# Variants of a minibinder against a bacterial DUF4258 domain-containing protein

The target is a bacterial DUF4258 domain-containing protein, or possibly one domain of it.

Target sequence: MYCKRFQLYVHVTRHARERMTQRQISESVLSDLLESGELRYKDERRLWVAKHVSDRADNLLCVAVVLEDRLIVKTVMHHFCWEE

Starting binder: SDLEELLTDLNWIAEDFFENNIRREVKSKRPNVEKLVDRISGFIKDIVGDDAPVDREEVRGVVERLISLPSEREQIRYFVRRMKEIIRNIMEAQ

Structure prediction before any mutation:
Amino acid sequence: MYCKRFQLYVHVTRHARERMTQRQISESVLSDLLESGELRYKDERRLWVAKHVSDRADNLLCVAVVLEDRLIVKTVMHHFCWEE
Amino acid sequence: SDLEELLTDLNWIAEDFFENNIRREVKSKRPNVEKLVDRISGFIKDIVGDDAPVDREEVRGVVERLISLPSEREQIRYFVRRMKEIIRNIMEAQ
Repeated sequence: MYCKRFQLYVHVTRHARERMTQRQISESVLSDLLESGELRYKDERRLWVAKHVSDRADNLLCVAVVLEDRLIVKTVMHHFCWEE
Repeated sequence: SDLEELLTDLNWIAEDFFENNIRREVKSKRPNVEKLVDRISGFIKDIVGDDAPVDREEVRGVVERLISLPSEREQIRYFVRRMKEIIRNIMEAQ
């Protein structure tokens, strides 16, 4: 999987893939999230990517990402809610 | 190992969860304890799996302690430590 937004190939960790399978999150949904989701950086290489998914009751899908030579997806969350 | 890598990542993931998901409620005049228990339990399940045996009384203890701590720095340090401990215990039991 290639992410055009960051110009990096995506690596989904075993942990994150297990959570995707459990939550029935497809690679196409993940790709859409990464390409168009809202970004919140912790620093130059660590960030959250989040997007409301119209078909899901939890409404916010979020991933914790590390940017290295690849875009590494560390976690996939669906109980995430930005607080102001 | 996969677990140790996850726990290392939790140093920043749990801190950011605190800052972005529960900080305002923890600092409010009358914190909604049940709301915080629900959010933190959801975070734990997001990490370990939706069917994981999260002990809500243990999470409530974390919430009560967070509310009692005198500074945000101490709250974050405590929260990160407790999330790592709880998540490790669940993951090692599976």

All structures and binding effects here are computed estimates that experiments would have to confirm.

## 1. F17Y and N21I

On the binder's first helix, F17 and N21 both rest against target F80, and N21 hydrogen-bonds to the backbone of target C81. My guess from the prediction is that F17Y with N21I leaves binding about unchanged, so the starting design stays. I21 trades the hydrogen bond for contact with target W82, while Y17 leaves F80 and only grazes target W48.

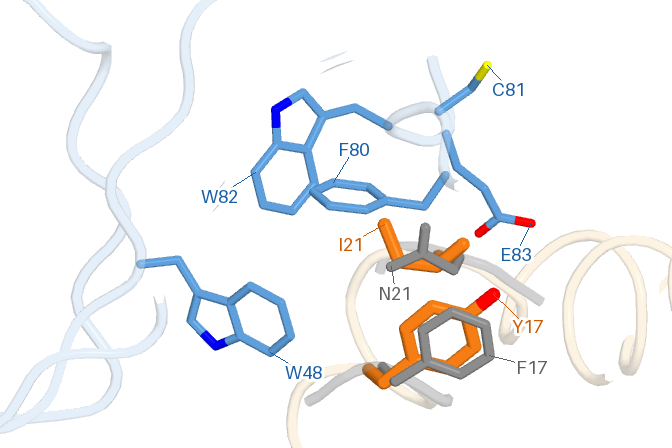
N21I and F17Y near target W48 and F80 to E83, with old side chains gray, new ones orange and target residues blue. Dashes in these pictures mark polar contacts in a single prediction; the text counts only contacts that most of the models share.

## 2. E15Y and D46K

Binder E15, on the first helix, forms a salt bridge with target K42. D46, on the second, pairs with target R23, lies against M77 and hydrogen-bonds to the target loop at H78 and H79. The short version for E15Y with D46K: far worse predicted binding. The complex cannot be modelled reliably, but removing two acids that face basic residues is a plausible cause.

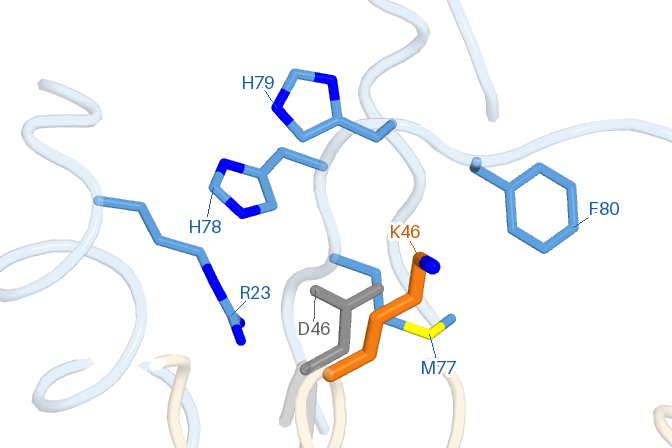
D46K with target R23 and M77 to F80.

## 3. I47K and D51L

Binder I47, on the second helix, nestles against target T75 and M77, its backbone bonded to target H15. D51, in the following loop, skims target Q22. After I47K and D51L, the binder is predicted to hold on far more loosely than the best design so far. No trustworthy placement emerges; I suspect lysine's charge is unwelcome beside the methionine, though D51L may contribute.

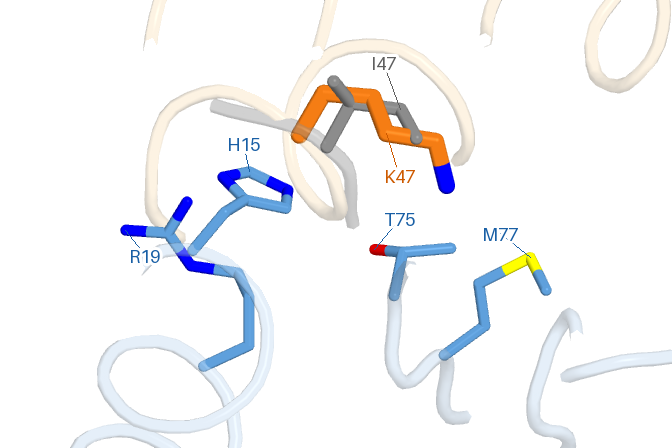
I47K with target H15, R19, T75 and M77.

## 4. D16E and V48L

Binder D16, on the first helix, makes a salt bridge to target K42 and a hydrogen bond to target W48. V48, ending the second helix, brushes target R19. With D16E and V48L, the computed affinity falls. E16 keeps the salt bridge but loses the hydrogen bond, and L48 remains peripheral. The extra methylene may carry the carboxylate past the indole nitrogen.

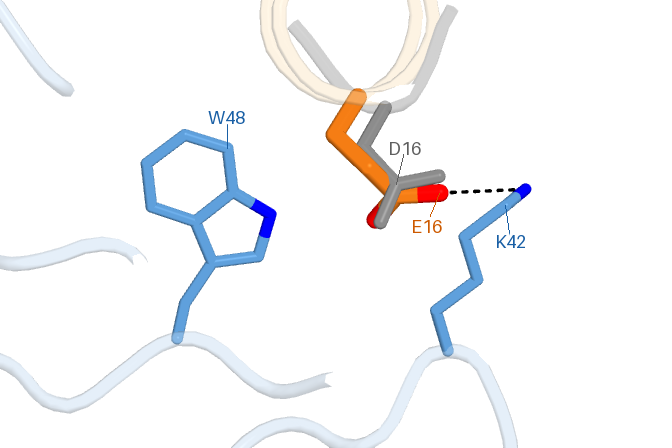
D16E with target K42 and W48.

## 5. D46L and D51H

This variant replaces binder D46, which links target R23 to the H78–H79 loop, and D51, at the fringe near target Q22. Flagging D46L with D51H: predicted to be looser than the best design so far. L46 reaches target M77 and F80 but gives up the salt bridge and the bonds to the loop. Several backbone bonds to target E83 also go. Nonpolar contact seems a poor substitute here.

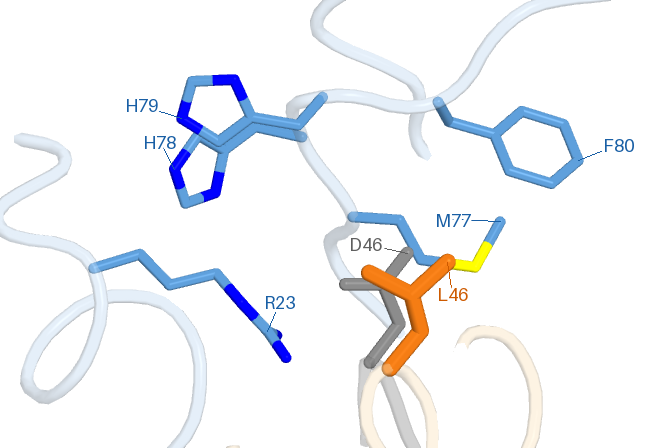
D46L with target R23 and M77 to F80.

## 6. N21I

Here N21I comes alone, replacing the binder amide that touches target F80 and bonds to the C81 backbone. My reading of the model is that it leaves binding about the same. I21 again contacts target F80 and W82, perhaps just repaying the lost hydrogen bond. Set beside variant 1, this suggests F17Y also makes little difference.

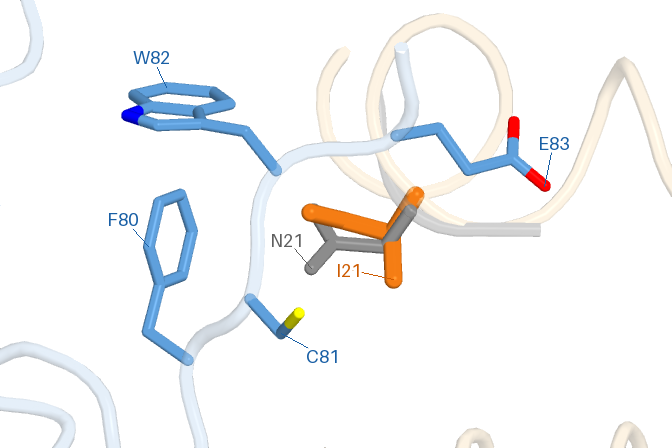
N21I with target F80, C81, W82 and E83.

## 7. R24K and D46T

Binder R24, late in the first helix, holds the target's terminal E83 and E84, while D46 bridges target R23 and the H78–H79 loop. In short, for R24K with D46T: much worse binding is expected. K24 still reaches both glutamates, but T46 loses the salt bridge and the loop bonds. Branched threonine may be the wrong shape to reach that backbone, though neither mutation is isolated.

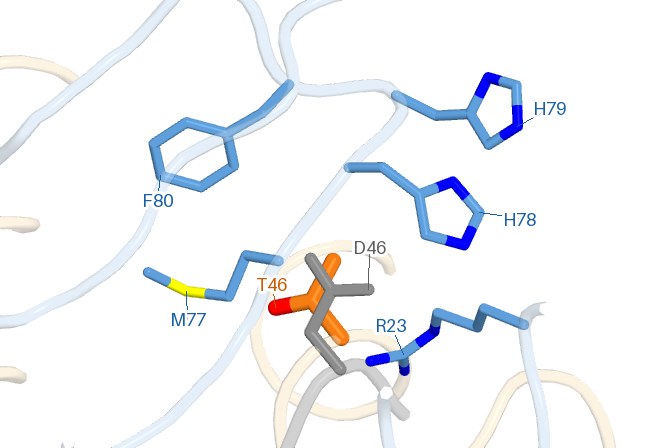
D46T with target R23 and M77 to F80.

## 8. W12Y

Binder W12, on the first helix, spreads across target K42, R46 and A64. After W12Y, the modelled grip is looser than that of the best design so far. Tyrosine retains only R46, so this stretch of the target's sheet probably needs the broader indole ring to cover it.

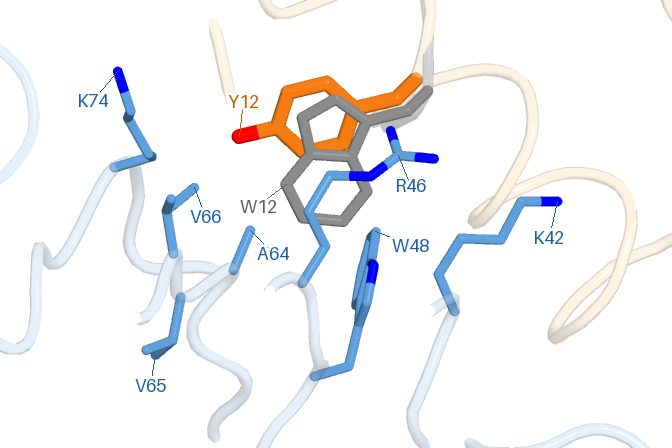
W12Y with target residues including K42, R46, A64 and V66.

## 9. D9Q and R24M

On the first helix, binder D9 pairs with target K74, and R24 hydrogen-bonds to target E83 and E84. With D9Q and R24M, predicted affinity drops. Q9 still touches K74 without the salt bridge, and M24 leans on E83 without either hydrogen bond. Either loss of polar pairing could be responsible.

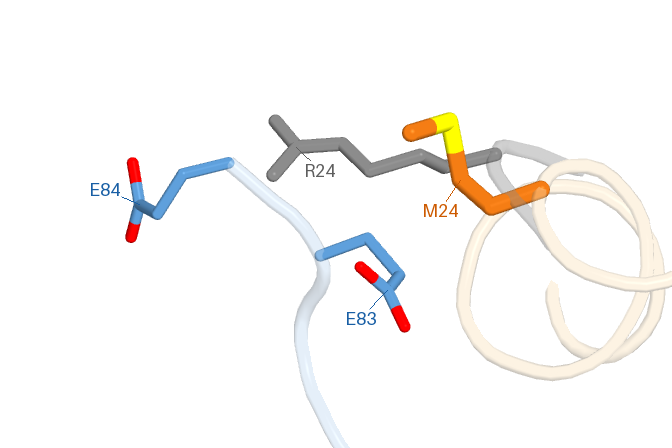
R24M with target E83 and E84.

## 10. D46N

Still on the starting design, D46N neutralizes the binder aspartate that engages target R23, M77, H78 and H79. Flagging D46N: expected to be tighter than the best design so far, and carried forward. N46 keeps its backbone bond to R23, the M77 contact and the bond to the H78 backbone, but loses the salt bridge and H79. Binder W12 gains target V66. The charge appears dispensable, and an aspartate-like shape may matter more, although the contacts do not fully explain the gain.

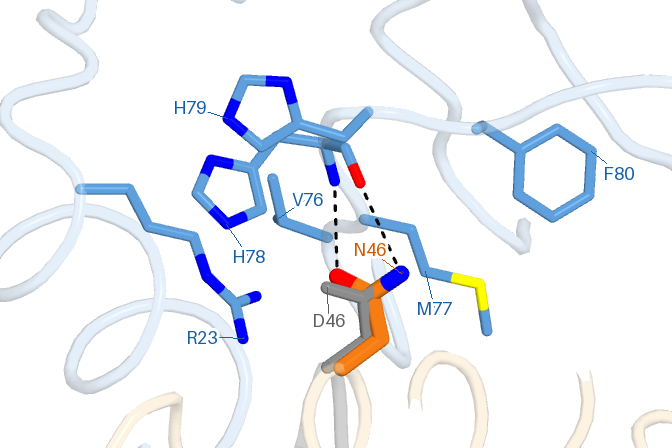
D46N with target R23 and V76 to F80.

## 11. N21V and V48A

Binder N21 now touches only target F80, and V48 has glancing contact with target R19. My guess, following the prediction, is that N21V with V48A strengthens binding, and both are kept. Their own contacts hardly change, while binder D2, R39 and D50 settle against target R14, C81 and R23, respectively. The binder may seat a little differently, but I cannot assign that to either mutation.

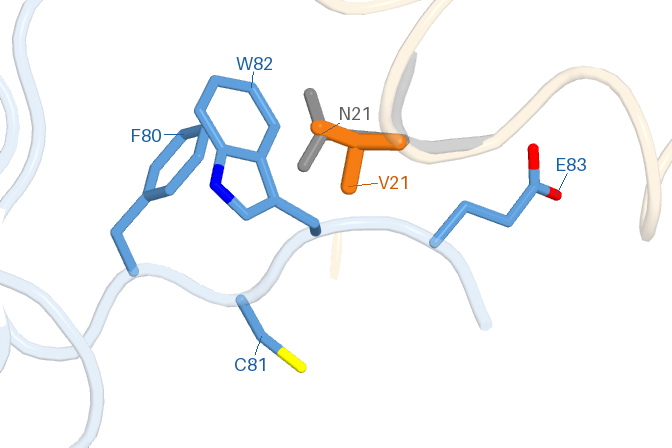
N21V with target F80, C81, W82 and E83.

## 12. L6F and K45E

Binder L6, early in the first helix, lies against target H15, and K45, on the second, bonds through its backbone to target R23. The short version for L6F with K45E: worse computed binding. Both contacts survive, while binder D2 slips off target R14. The bulkier ring might displace that end of the helix, but the contacts offer little explanation.

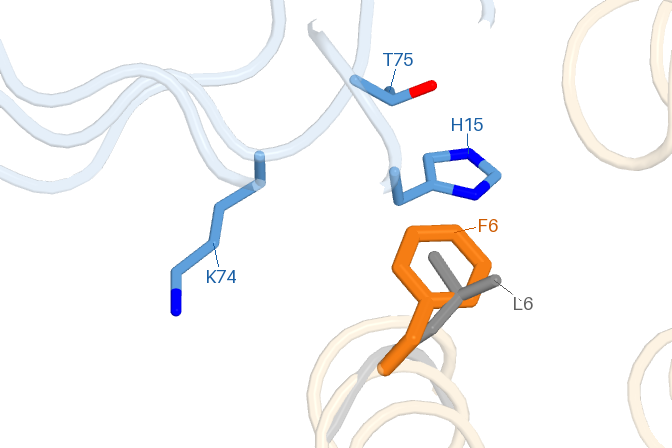
L6F with target H15, K74 and T75.

## 13. A48V and G49Y

Binder A48 sits at the edge of target R19, and G49, in the loop, lightly meets target R19, Q22 and R23. After A48V and G49Y, the binder is expected to hold less tightly than the best design so far. V48 gains a backbone bond to R19, Y49 adds little, and binder D50 loses its backbone bond to Q22. The turn may need glycine's flexibility, though restoring valine could also matter.

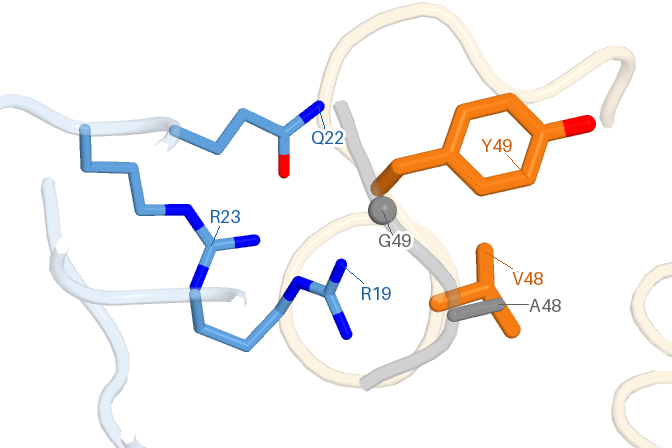
G49Y and A48V with target R19, Q22 and R23.

## 14. D9K and R23K

Binder D9 forms the salt bridge with target K74, and the binder's own R23 makes a backbone bond to target E83. With D9K and R23K, modelled affinity falls steeply. K23 preserves its bond, whereas K9 puts a positive charge beside K74. Repulsion is the likeliest cause, consistent with the milder loss in the variant carrying neutral Q9.

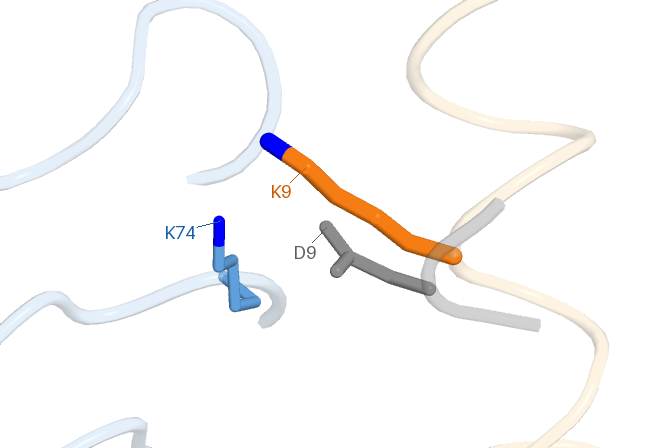
D9K with target K74.

## 15. D16S and F17W

Binder D16 engages target K42 and W48, and its neighbour F17 touches target F80. Flagging D16S with F17W: predicted to be tighter than the best design so far, so both go forward. S16 keeps the hydrogen bond to W48 that E16 lost, and binder E19 takes up a salt bridge with K42. W17 spans both W48 and F80. The small serine may leave room for the larger ring, but their contributions cannot be separated.

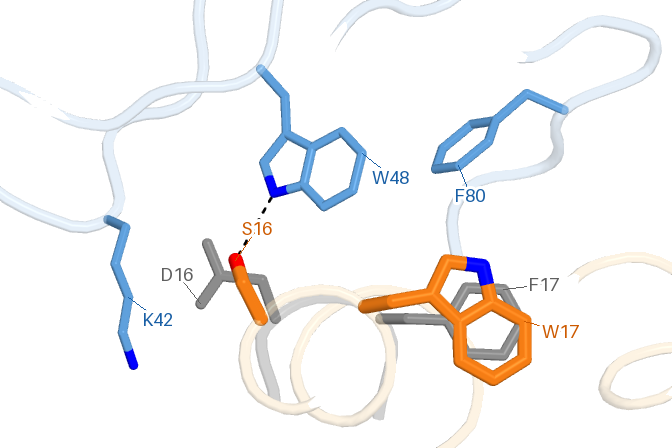
D16S and F17W with target K42, W48 and F80.

## 16. I22R and N46K

Binder I22, on the first helix, scarcely reaches target E83, while N46 hydrogen-bonds to target R23 and the H78 backbone. In brief, for I22R with N46K: far weaker predicted binding. R22 finds no stable partner, and K46 lies along target M77 and F80 without those side-chain bonds. As in variant 2, a long cation near target R23 is the main suspect.

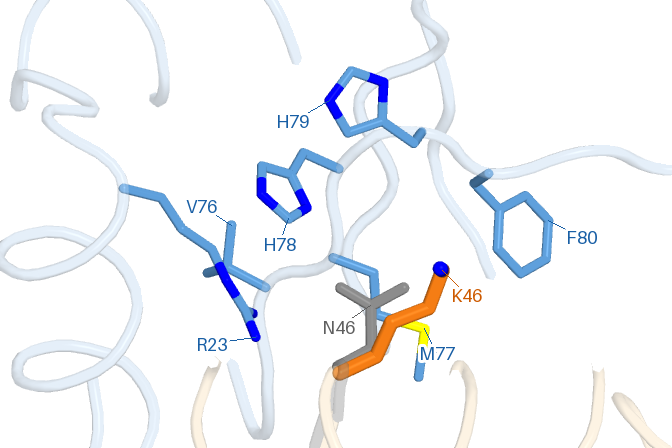
N46K with target R23 and V76 to F80.

## 17. N20M and R23K

On the first helix, binder N20 touches target W82, and both it and binder R23 make backbone bonds to target E83. After N20M and R23K, the binder is modelled to hold about as tightly as the best design so far, and neither is kept. M20 adds target R40 and W48, but binder W17 loses target F80, perhaps offsetting that. Both backbone bonds persist, which may explain the tolerance and points again to D9K in variant 14.

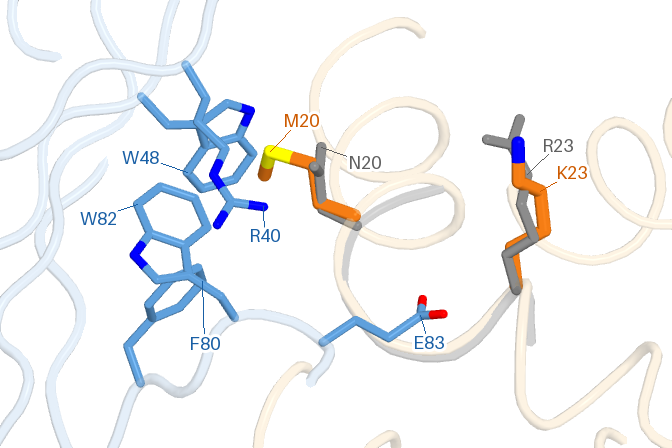
N20M and R23K with target R40, W48, F80, W82 and E83.

## What this target wants from a binder

The best design overall is variant 15, carrying D16S, F17W, N21V, D46N and V48A. It is predicted to bind far better than the start, with a confidently modelled interface.

Final binder: SDLEELLTDLNWIAESWFENVIRREVKSKRPNVEKLVDRISGFIKNIAGDDAPVDREEVRGVVERLISLPSEREQIRYFVRRMKEIIRNIMEAQ

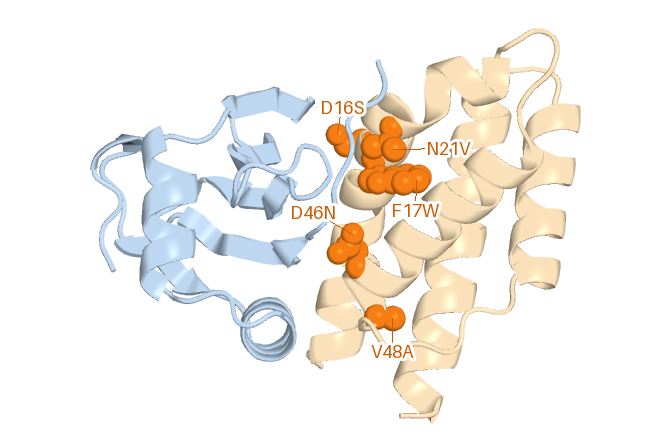
The final complex, with the target pale blue, the binder pale orange and side chains that differ from the start as orange spheres.

On the binder's first helix, the predictions favor broad aromatic rings: W12 over target K42, R46 and A64 to V66, and W17 across target W48 and F80, accompanied by a small hydrogen-bonding residue at 16. Acids at 9, 15 and 19 meet target K74 and K42. Position 21 accepts a compact hydrophobic residue, while the nearby backbone holds target E83.

On the second helix, they favor asparagine at 46, between target R23 and the H78 backbone, and a nonpolar residue at 47 against target T75 and M77. Small residues seem to suit 48 and 49.

They argue against lysine at binder positions 9, 46 and 47, leucine or threonine at 46, glutamate at 16 and a smaller ring at 12. The preferences for W12 and N46 rest on single mutations; the others are inferred from paired changes or modelled contacts.